# A nanobody against a Bacteroidota SGNH hydrolase-type esterase domain

A lysine on a helix, flanked by largely hydrophobic surface, marks the site considered here. The target is an SGNH hydrolase-type esterase domain-containing protein from Bacteroidota, and the binder is a nanobody. All structures and binding outcomes are computed, and none has been checked by experiment.

Target sequence: MVRRKLPKVPIAFVSIKPSPSRQLIQPKVIETNSLIKAFLAKQKQTNYIDIYKDMIDDEGKPIASLFVEDNLHMNAKGYAIWIRAIEPYLLK

Starting nanobody: QVQLVESGGGLVQPGGRLRLSCAASGFIERLFLVQWYRQSPGTERELVAAIELKVGFTGYGDSVKGRFTISRDNAKTTVYLEMNSLKPEDTATYYCSAADDYNEYWGRGTQVTVSS

Numbering is sequential along each chain and follows no antibody scheme. Initially, the binder's CDR1 and CDR3 loops surround that lysine, target Lys28, while CDR2 faces target Phe13, Ile36 and Leu40. Each mutant is made from the running best and compared with it.

## 1. p.Ser97Val and p.Glu104Trp

In CDR3, binder Ser97 hydrogen-bonds to target Lys28, and binder Glu104 forms a salt bridge with it. With both replaced, predicted binding suffers greatly, and the starting design stands. No reliable pose emerges. Neither valine nor tryptophan offers a side-chain oxygen, so the lysine probably loses its polar partners.

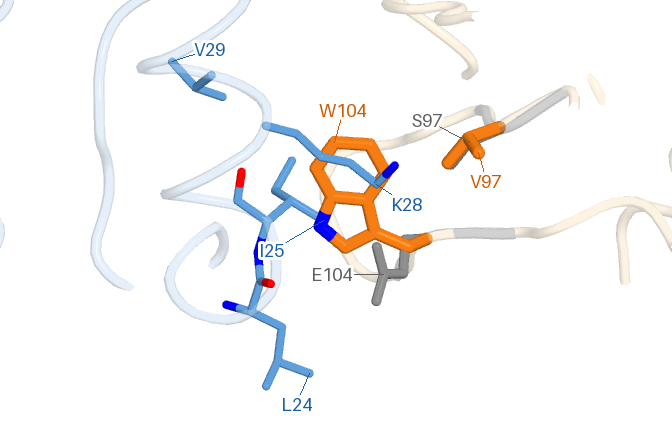
Edits p.Glu104Trp and p.Ser97Val, overlaid on the earlier pose near target Ile25 and Lys28, with old side chains gray, new ones orange and target residues blue. These views use one predicted model apiece and draw its polar contacts as dashes; the discussion ignores those that don't recur across predictions.

## 2. p.Phe32Tyr, p.Asp100Arg and p.Asp101Glu

Binder Phe32, in CDR1, rests against target Ile16, Arg22, Ile25 and Val29. In CDR3, Asp100 grazes target Ile25, while Asp101 pairs with target Arg22 and contacts Ser21 and Leu72. These edits yield a far looser predicted binder and are discarded. Its placement is uncertain. A hydroxyl may suit the greasy pocket poorly, and a new arginine could repel target Arg22.

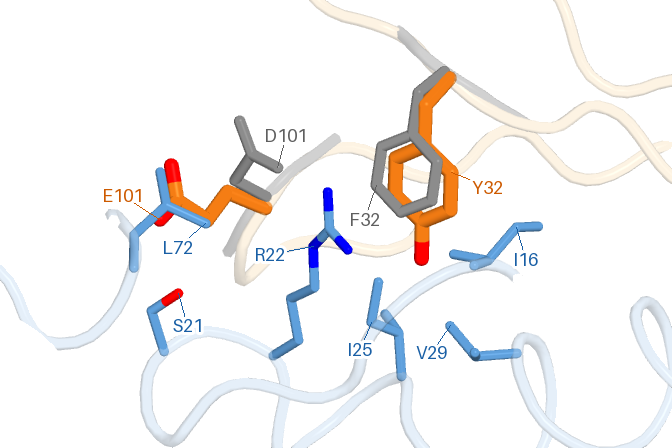
Edits p.Phe32Tyr and p.Asp101Glu, overlaid on the earlier pose near target Ile16, Arg22 and Ile25.

## 3. p.Phe57Met, p.Thr58Ser and p.Ser97Thr

In CDR2, binder Phe57 lies against target Ile11, Phe13, Ile36 and Leu40, and Thr58 skims target Met1, Ile36 and Phe39. Binder Ser97 hydrogen-bonds to target Lys28. Once these edits are made, the binder is expected to grip more tightly, and this mutant becomes the running best.

Thr97 keeps the hydrogen bond and adds packing against the lysine, plausibly through its methyl group. Met57 retains the hydrophobic patch except Ile11, and Ser58 remains peripheral. Binder Leu33 trades target Thr32 for Val29, and binder Glu104 gains target Ile25. No edit can be credited alone.

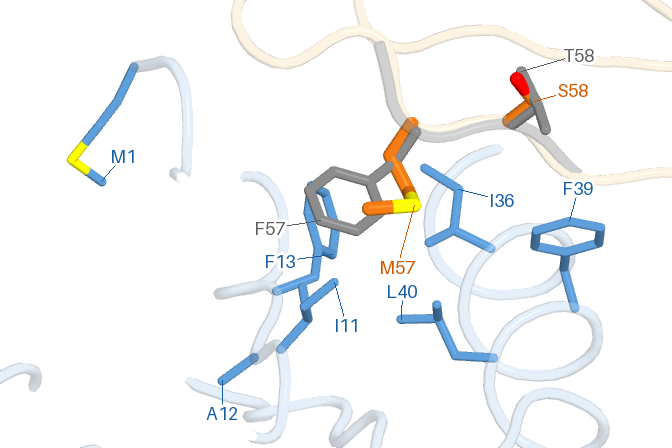
Edits p.Phe57Met and p.Thr58Ser near target Phe13, Ile36, Phe39 and Leu40.

## 4. p.Glu52Gln and p.Val55Ser

In CDR2, binder Glu52 now leans on target Phe13 and Ile16, and Val55 lightly touches target Met1 and Phe13. On this pair of edits, modelled binding suffers badly, and neither is kept. The mutant finds no convincing pose. Serine removes nonpolar surface beside Phe13, which may matter, although the lost glutamate charge could also contribute.

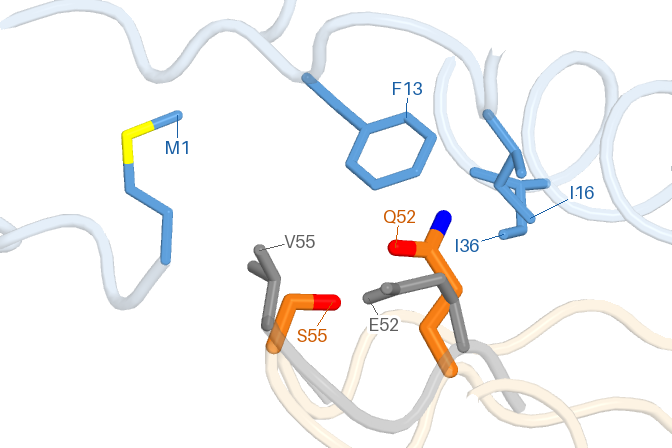
Edits p.Glu52Gln and p.Val55Ser, overlaid on the earlier pose near target Phe13 and Ile16.

## 5. p.Phe32Asp and p.Ala50Phe

Binder Phe32 occupies the pocket by target Ile16, Ile25 and Val29, and CDR2 Ala50 sits against target Thr32. Applied together, the edits yield a much weaker predicted binder and are dropped. The complex is poorly defined. Burying aspartate among hydrocarbons is probably costly, and phenylalanine may not fit where alanine meets the helix.

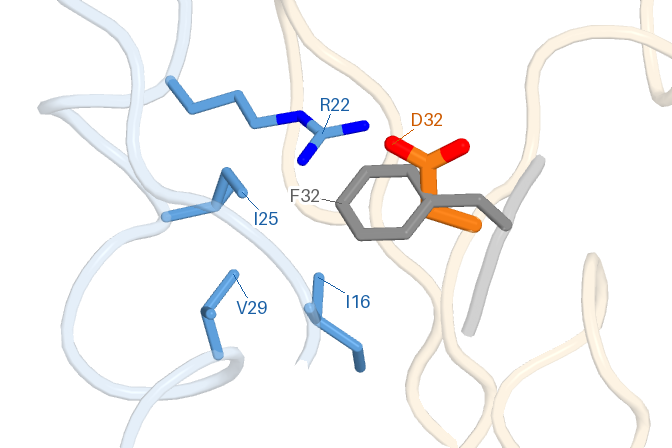
Edit p.Phe32Asp, overlaid on the earlier pose near target Ile16, Arg22, Ile25 and Val29.

## 6. p.Ala50Met, p.Lys54Arg and p.Ala98Ser

Binder Ala50 abuts target Thr32, CDR2 Lys54 has no lasting target contact, and CDR3 Ala98 brushes target Lys28. With these edits, the binder is expected to hold on far more loosely, so the running best stays. No dependable pose results. A second bulky replacement at position 50 suggests crowding, without isolating it.

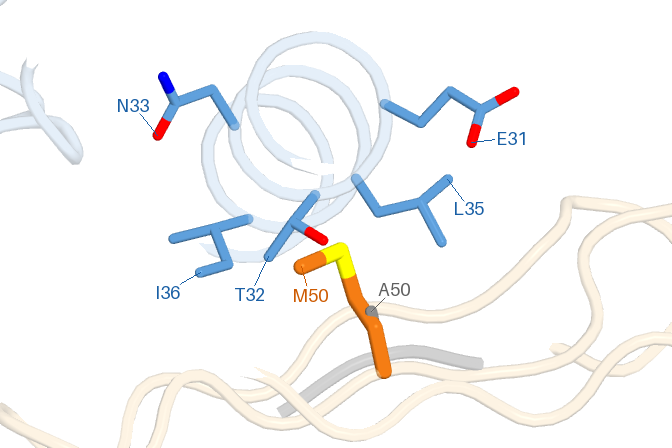
Edit p.Ala50Met, overlaid on the earlier pose near target Thr32, Leu35 and Ile36.

## 7. p.Val55Tyr, p.Ser58Thr and p.Thr97Ser

Binder Val55 grazes target Met1 and Phe13, Ser58 skims target Ile36 and Phe39, and Thr97 both hydrogen-bonds to and rests against target Lys28. Here predicted binding suffers severely, and the mutant is set aside.

Tyr55 only brushes Phe13, Thr58 remains marginal, and Ser97 keeps the hydrogen bond without the packing. Binder Leu33 loses target Val29, binder Glu52 loses target Phe13, and binder Tyr37 loses its hydrogen bond to target Glu31. The loosening seems spread across the interface.

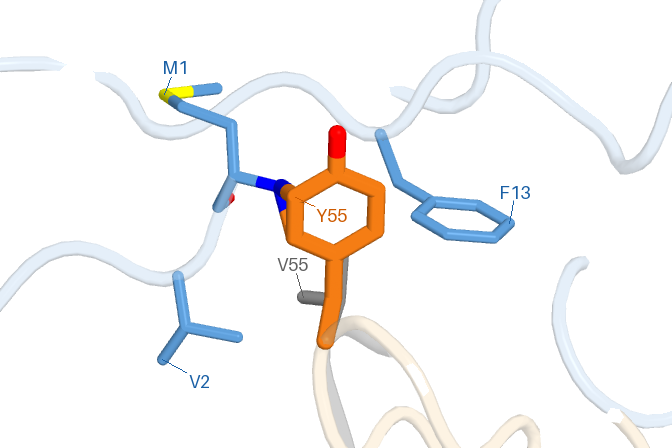
Edit p.Val55Tyr near target Met1, Val2 and Phe13.

## 8. p.Leu33Arg, p.Val55Leu and p.Gly59Asp

Binder Leu33, in CDR1, contacts target Lys28 and Val29. In CDR2, Val55 is at the edge of target Phe13, and Gly59 lies just against target Leu35, Ile36 and Phe39. The edits give a far looser binder in the model and are rejected. Its pose is unresolved. Arginine may clash electrostatically with Lys28, and aspartate would face a nonpolar surface.

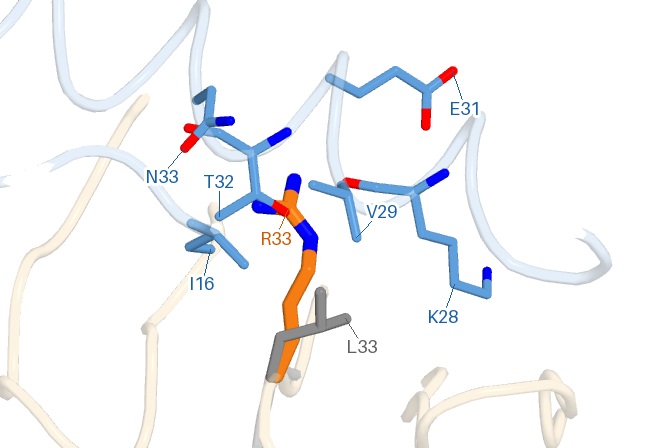
Edit p.Leu33Arg, overlaid on the earlier pose near target Lys28, Val29 and Thr32.

## 9. p.Phe32Gln, p.Asp101Gln and p.Tyr102Met

Binder Phe32 fills its hydrophobic pocket, Asp101 forms a salt bridge with target Arg22, and CDR3 Tyr102 lies against target Ser21. After these edits, the expected grip is much looser, and none is retained. The binder cannot be placed reliably. Losing both an aromatic ring and a counter-charge around Arg22 is a likely cause.

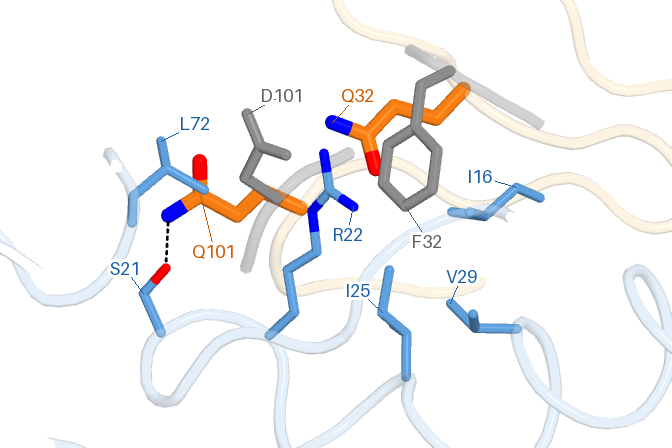
Edits p.Asp101Gln and p.Phe32Gln near target Ile16, Ser21, Arg22 and Ile25.

## 10. p.Lys54Val, p.Met57Phe and p.Thr97Gly

Binder Lys54 makes no persistent contact, Met57 covers target Phe13, Ile36 and Leu40, and Thr97 engages target Lys28. With this combination, computed binding suffers, and the running best is unchanged.

Val54 stays clear of the target, and Phe57 regains target Ile11. Gly97 loses the hydrogen bond and scarcely reaches the lysine. Binder Glu52 gains target Ile36 and binder Trp106 meets Lys28, while binder Glu104 leaves target Ile25. The added packing apparently fails to compensate, perhaps because it cannot replace a hydroxyl.

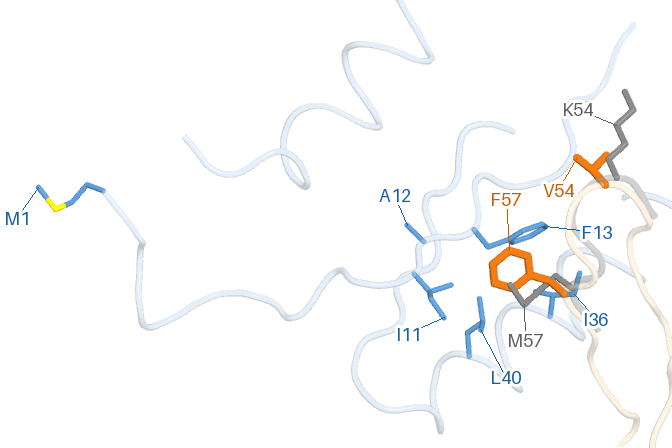
Edits p.Met57Phe and p.Lys54Val, shown with target Ile11, Phe13, Ile36 and Leu40.

## 11. p.Phe32Glu, p.Gln35Asn and p.Ala98Ser

Binder Phe32 sits by target Ile16 and Ile25, and Ala98 grazes target Lys28. Binder Gln35, in CDR1, hydrogen-bonds to target Thr32 and the Lys28 backbone. These edits produce a far weaker predicted binder and are not adopted. No trustworthy pose is found. Glutamate puts charge into the pocket, and asparagine may be too short to preserve the hydrogen bonds.

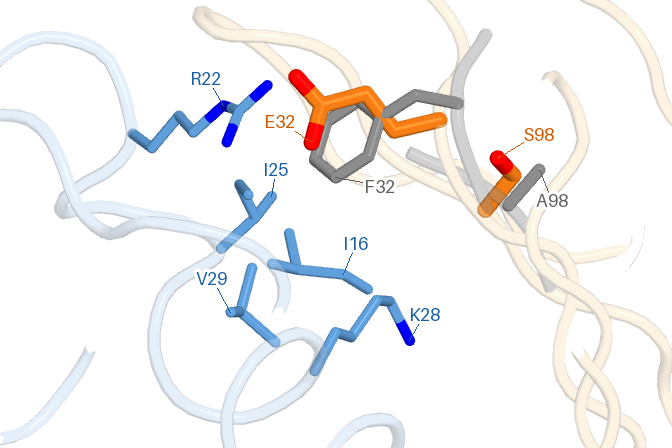
Edits p.Phe32Glu and p.Ala98Ser, overlaid on the earlier pose near target Ile16, Ile25 and Lys28.

## 12. p.Leu33Val, p.Ala99Arg and p.Asp101Pro

Binder Leu33 meets target Lys28 and Val29, CDR3 Ala99 touches target Ile25, and Asp101 pairs with target Arg22. So edited, the binder is expected to grip far more loosely and is discarded. Its position is unsettled. Proline removes the salt bridge and may distort CDR3, while arginine brings bulk and positive charge to an already basic region.

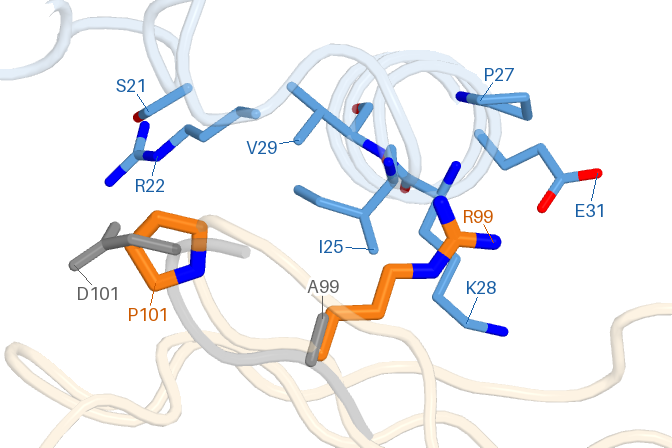
Edits p.Asp101Pro and p.Ala99Arg, overlaid on the earlier pose near target Arg22, Ile25 and Lys28.

## 13. p.Lys54Arg, p.Ser58Thr and p.Gly59Asp

Binder Lys54 has no stable partner, while Ser58 and Gly59 lightly touch the target helix around Ile36 and Phe39. As to these CDR2 edits, predicted binding suffers greatly, and all are dropped. No clear pose forms. Such faint original contacts explain little, though Asp59 again places charge opposite hydrophobic residues.

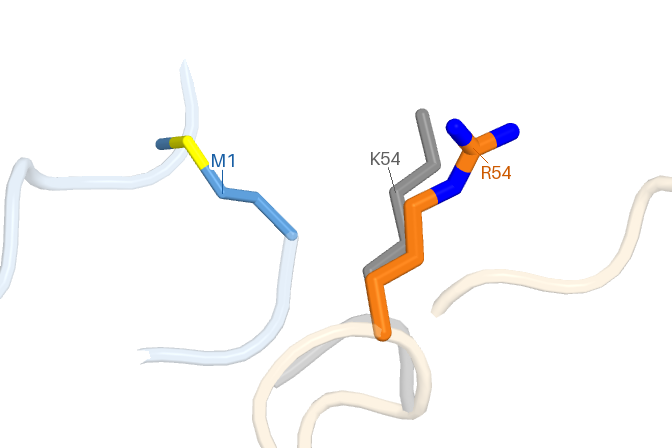
Edit p.Lys54Arg, overlaid on the earlier pose with target Met1.

## 14. p.Leu33Ile and p.Glu52Ala

Binder Leu33 rests on target Lys28 and Val29, and Glu52 on target Phe13 and Ile16. The pair yields a much looser modelled binder and is not carried forward. The pose is indeterminate. Alanine may leave a gap beside Phe13, but this mutant cannot separate the two edits.

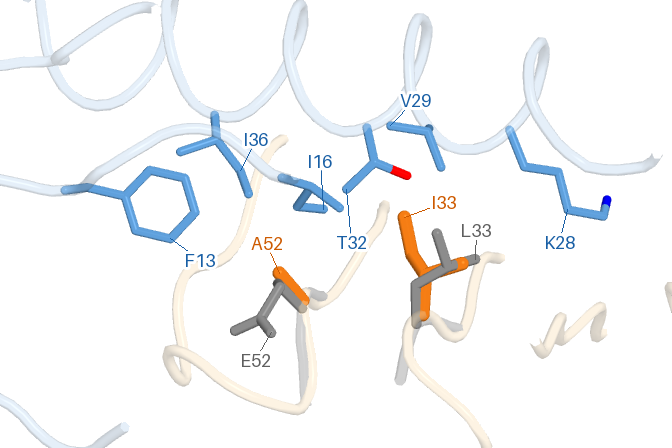
Edits p.Leu33Ile and p.Glu52Ala, overlaid on the earlier pose near target Phe13, Ile16, Lys28 and Val29.

## 15. p.Leu33Ile, p.Thr97Arg and p.Tyr102Phe

Binder Leu33 and Thr97 both contact target Lys28, and Tyr102 touches target Ser21. Once the edits are made, the predicted grip is far looser, and the running best holds. The model offers no secure placement. Arginine replaces a hydrogen-bond acceptor with a large positive group, which probably repels the lysine.

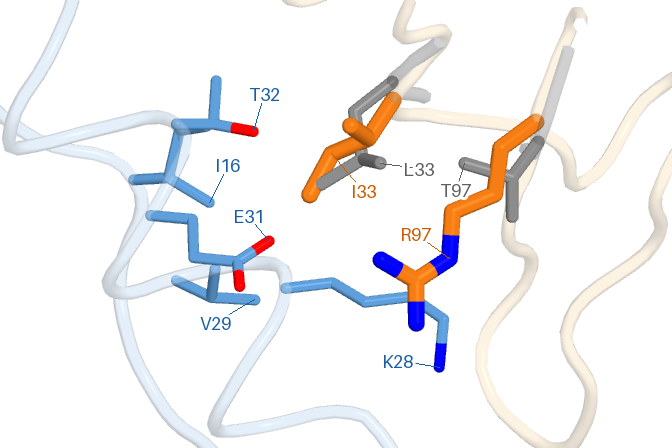
Edits p.Leu33Ile and p.Thr97Arg near target Lys28, Val29 and Glu31.

## 16. p.Leu33Ile and p.Val55Ile

Binder Leu33 lies against target Lys28 and Val29, while Val55 only skims target Met1 and Phe13. With these two edits, predicted binding improves, and the mutant becomes the running best.

Ile33 keeps both contacts and reaches target Ile16, and Ile55 settles against Phe13. Binder Gln35 gains a hydrogen bond to target Glu31, although binder Glu104 loses target Ile25. Both isoleucines plausibly fill hydrophobic space better, with their separate shares unknown. Since Ile33 is accommodated here, the losses in mutants 14 and 15 probably stem from its companion edits.

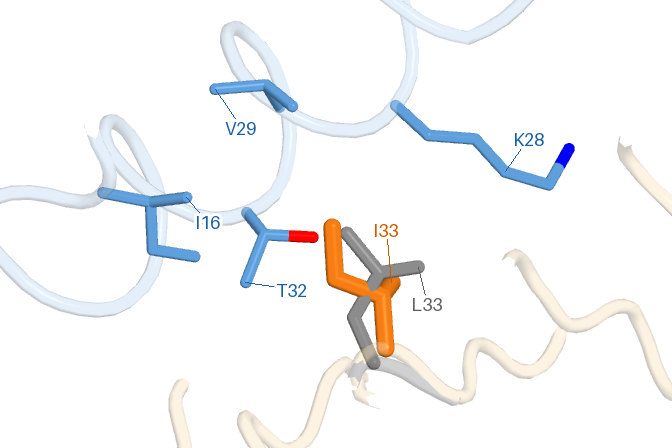
Edit p.Leu33Ile near target Ile16, Lys28, Val29 and Thr32.

## 17. p.Phe32Ile, p.Ile33Phe and p.Gly59Ile

Binder Phe32 contacts target Ile16, Arg22 and Ile25, and Ile33 contacts target Ile16, Lys28 and Val29. Binder Gly59 grazes target Leu35, Ile36 and Phe39. The edits yield a far looser predicted binder and are rejected. No credible pose remains. All the new side chains are hydrophobic, so shape is the likelier problem, whether in the swapped CDR1 pair or in the bulk replacing glycine.

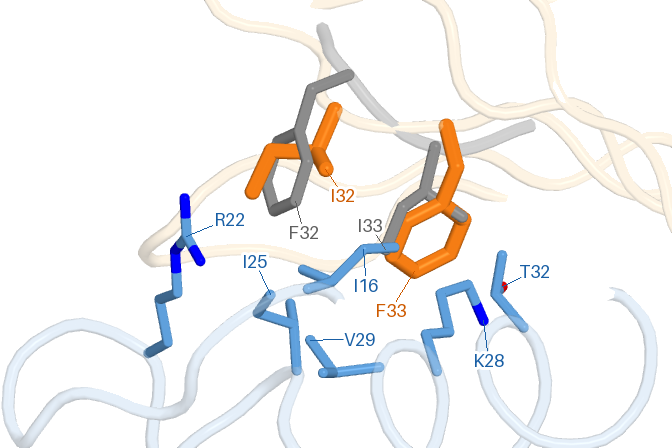
Edits p.Ile33Phe and p.Phe32Ile, overlaid on the earlier pose near target Ile16, Arg22, Ile25 and Lys28.

## The best design and what the target favors

Mutant 16 is the best overall, carrying p.Leu33Ile, p.Val55Ile, p.Phe57Met, p.Thr58Ser and p.Ser97Thr. It is predicted to bind far better than the starting nanobody, with moderate confidence in the modelled interface.

Final sequence: QVQLVESGGGLVQPGGRLRLSCAASGFIERLFIVQWYRQSPGTERELVAAIELKIGMSGYGDSVKGRFTISRDNAKTTVYLEMNSLKPEDTATYYCTAADDYNEYWGRGTQVTVSS

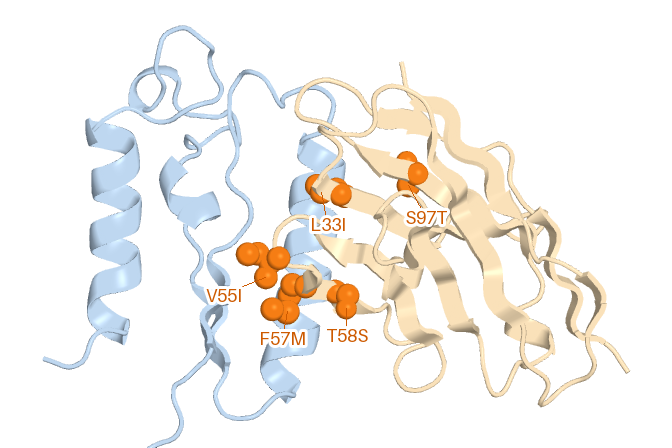
The whole final complex, with the target pale blue, the binder pale orange and side chains that differ from the start as orange spheres.

The predictions favor polar partners for the target's basic residues. Binder Thr97, Glu104 and Gln35 surround target Lys28, and binder Asp101 pairs with target Arg22. Binder Gln35 and Tyr37 also hydrogen-bond to target Glu31.

Around these, the models favor closely fitted nonpolar side chains: binder Phe32 and Ile33 against target Ile16 and its neighbors, and binder Ile55 and Met57 against target Phe13, with the methionine reaching Ile36 and Leu40. Binder Glu52 is best retained, and positions 50, 59 and 99 appear to need small residues.

Because edits always come in groups, these preferences are inferences. They argue against replacing binder Phe32, removing the acids that face target Arg22 and Lys28, adding positive charge near those residues, or placing bulk or charge against the target helix around Thr32 and Ile36.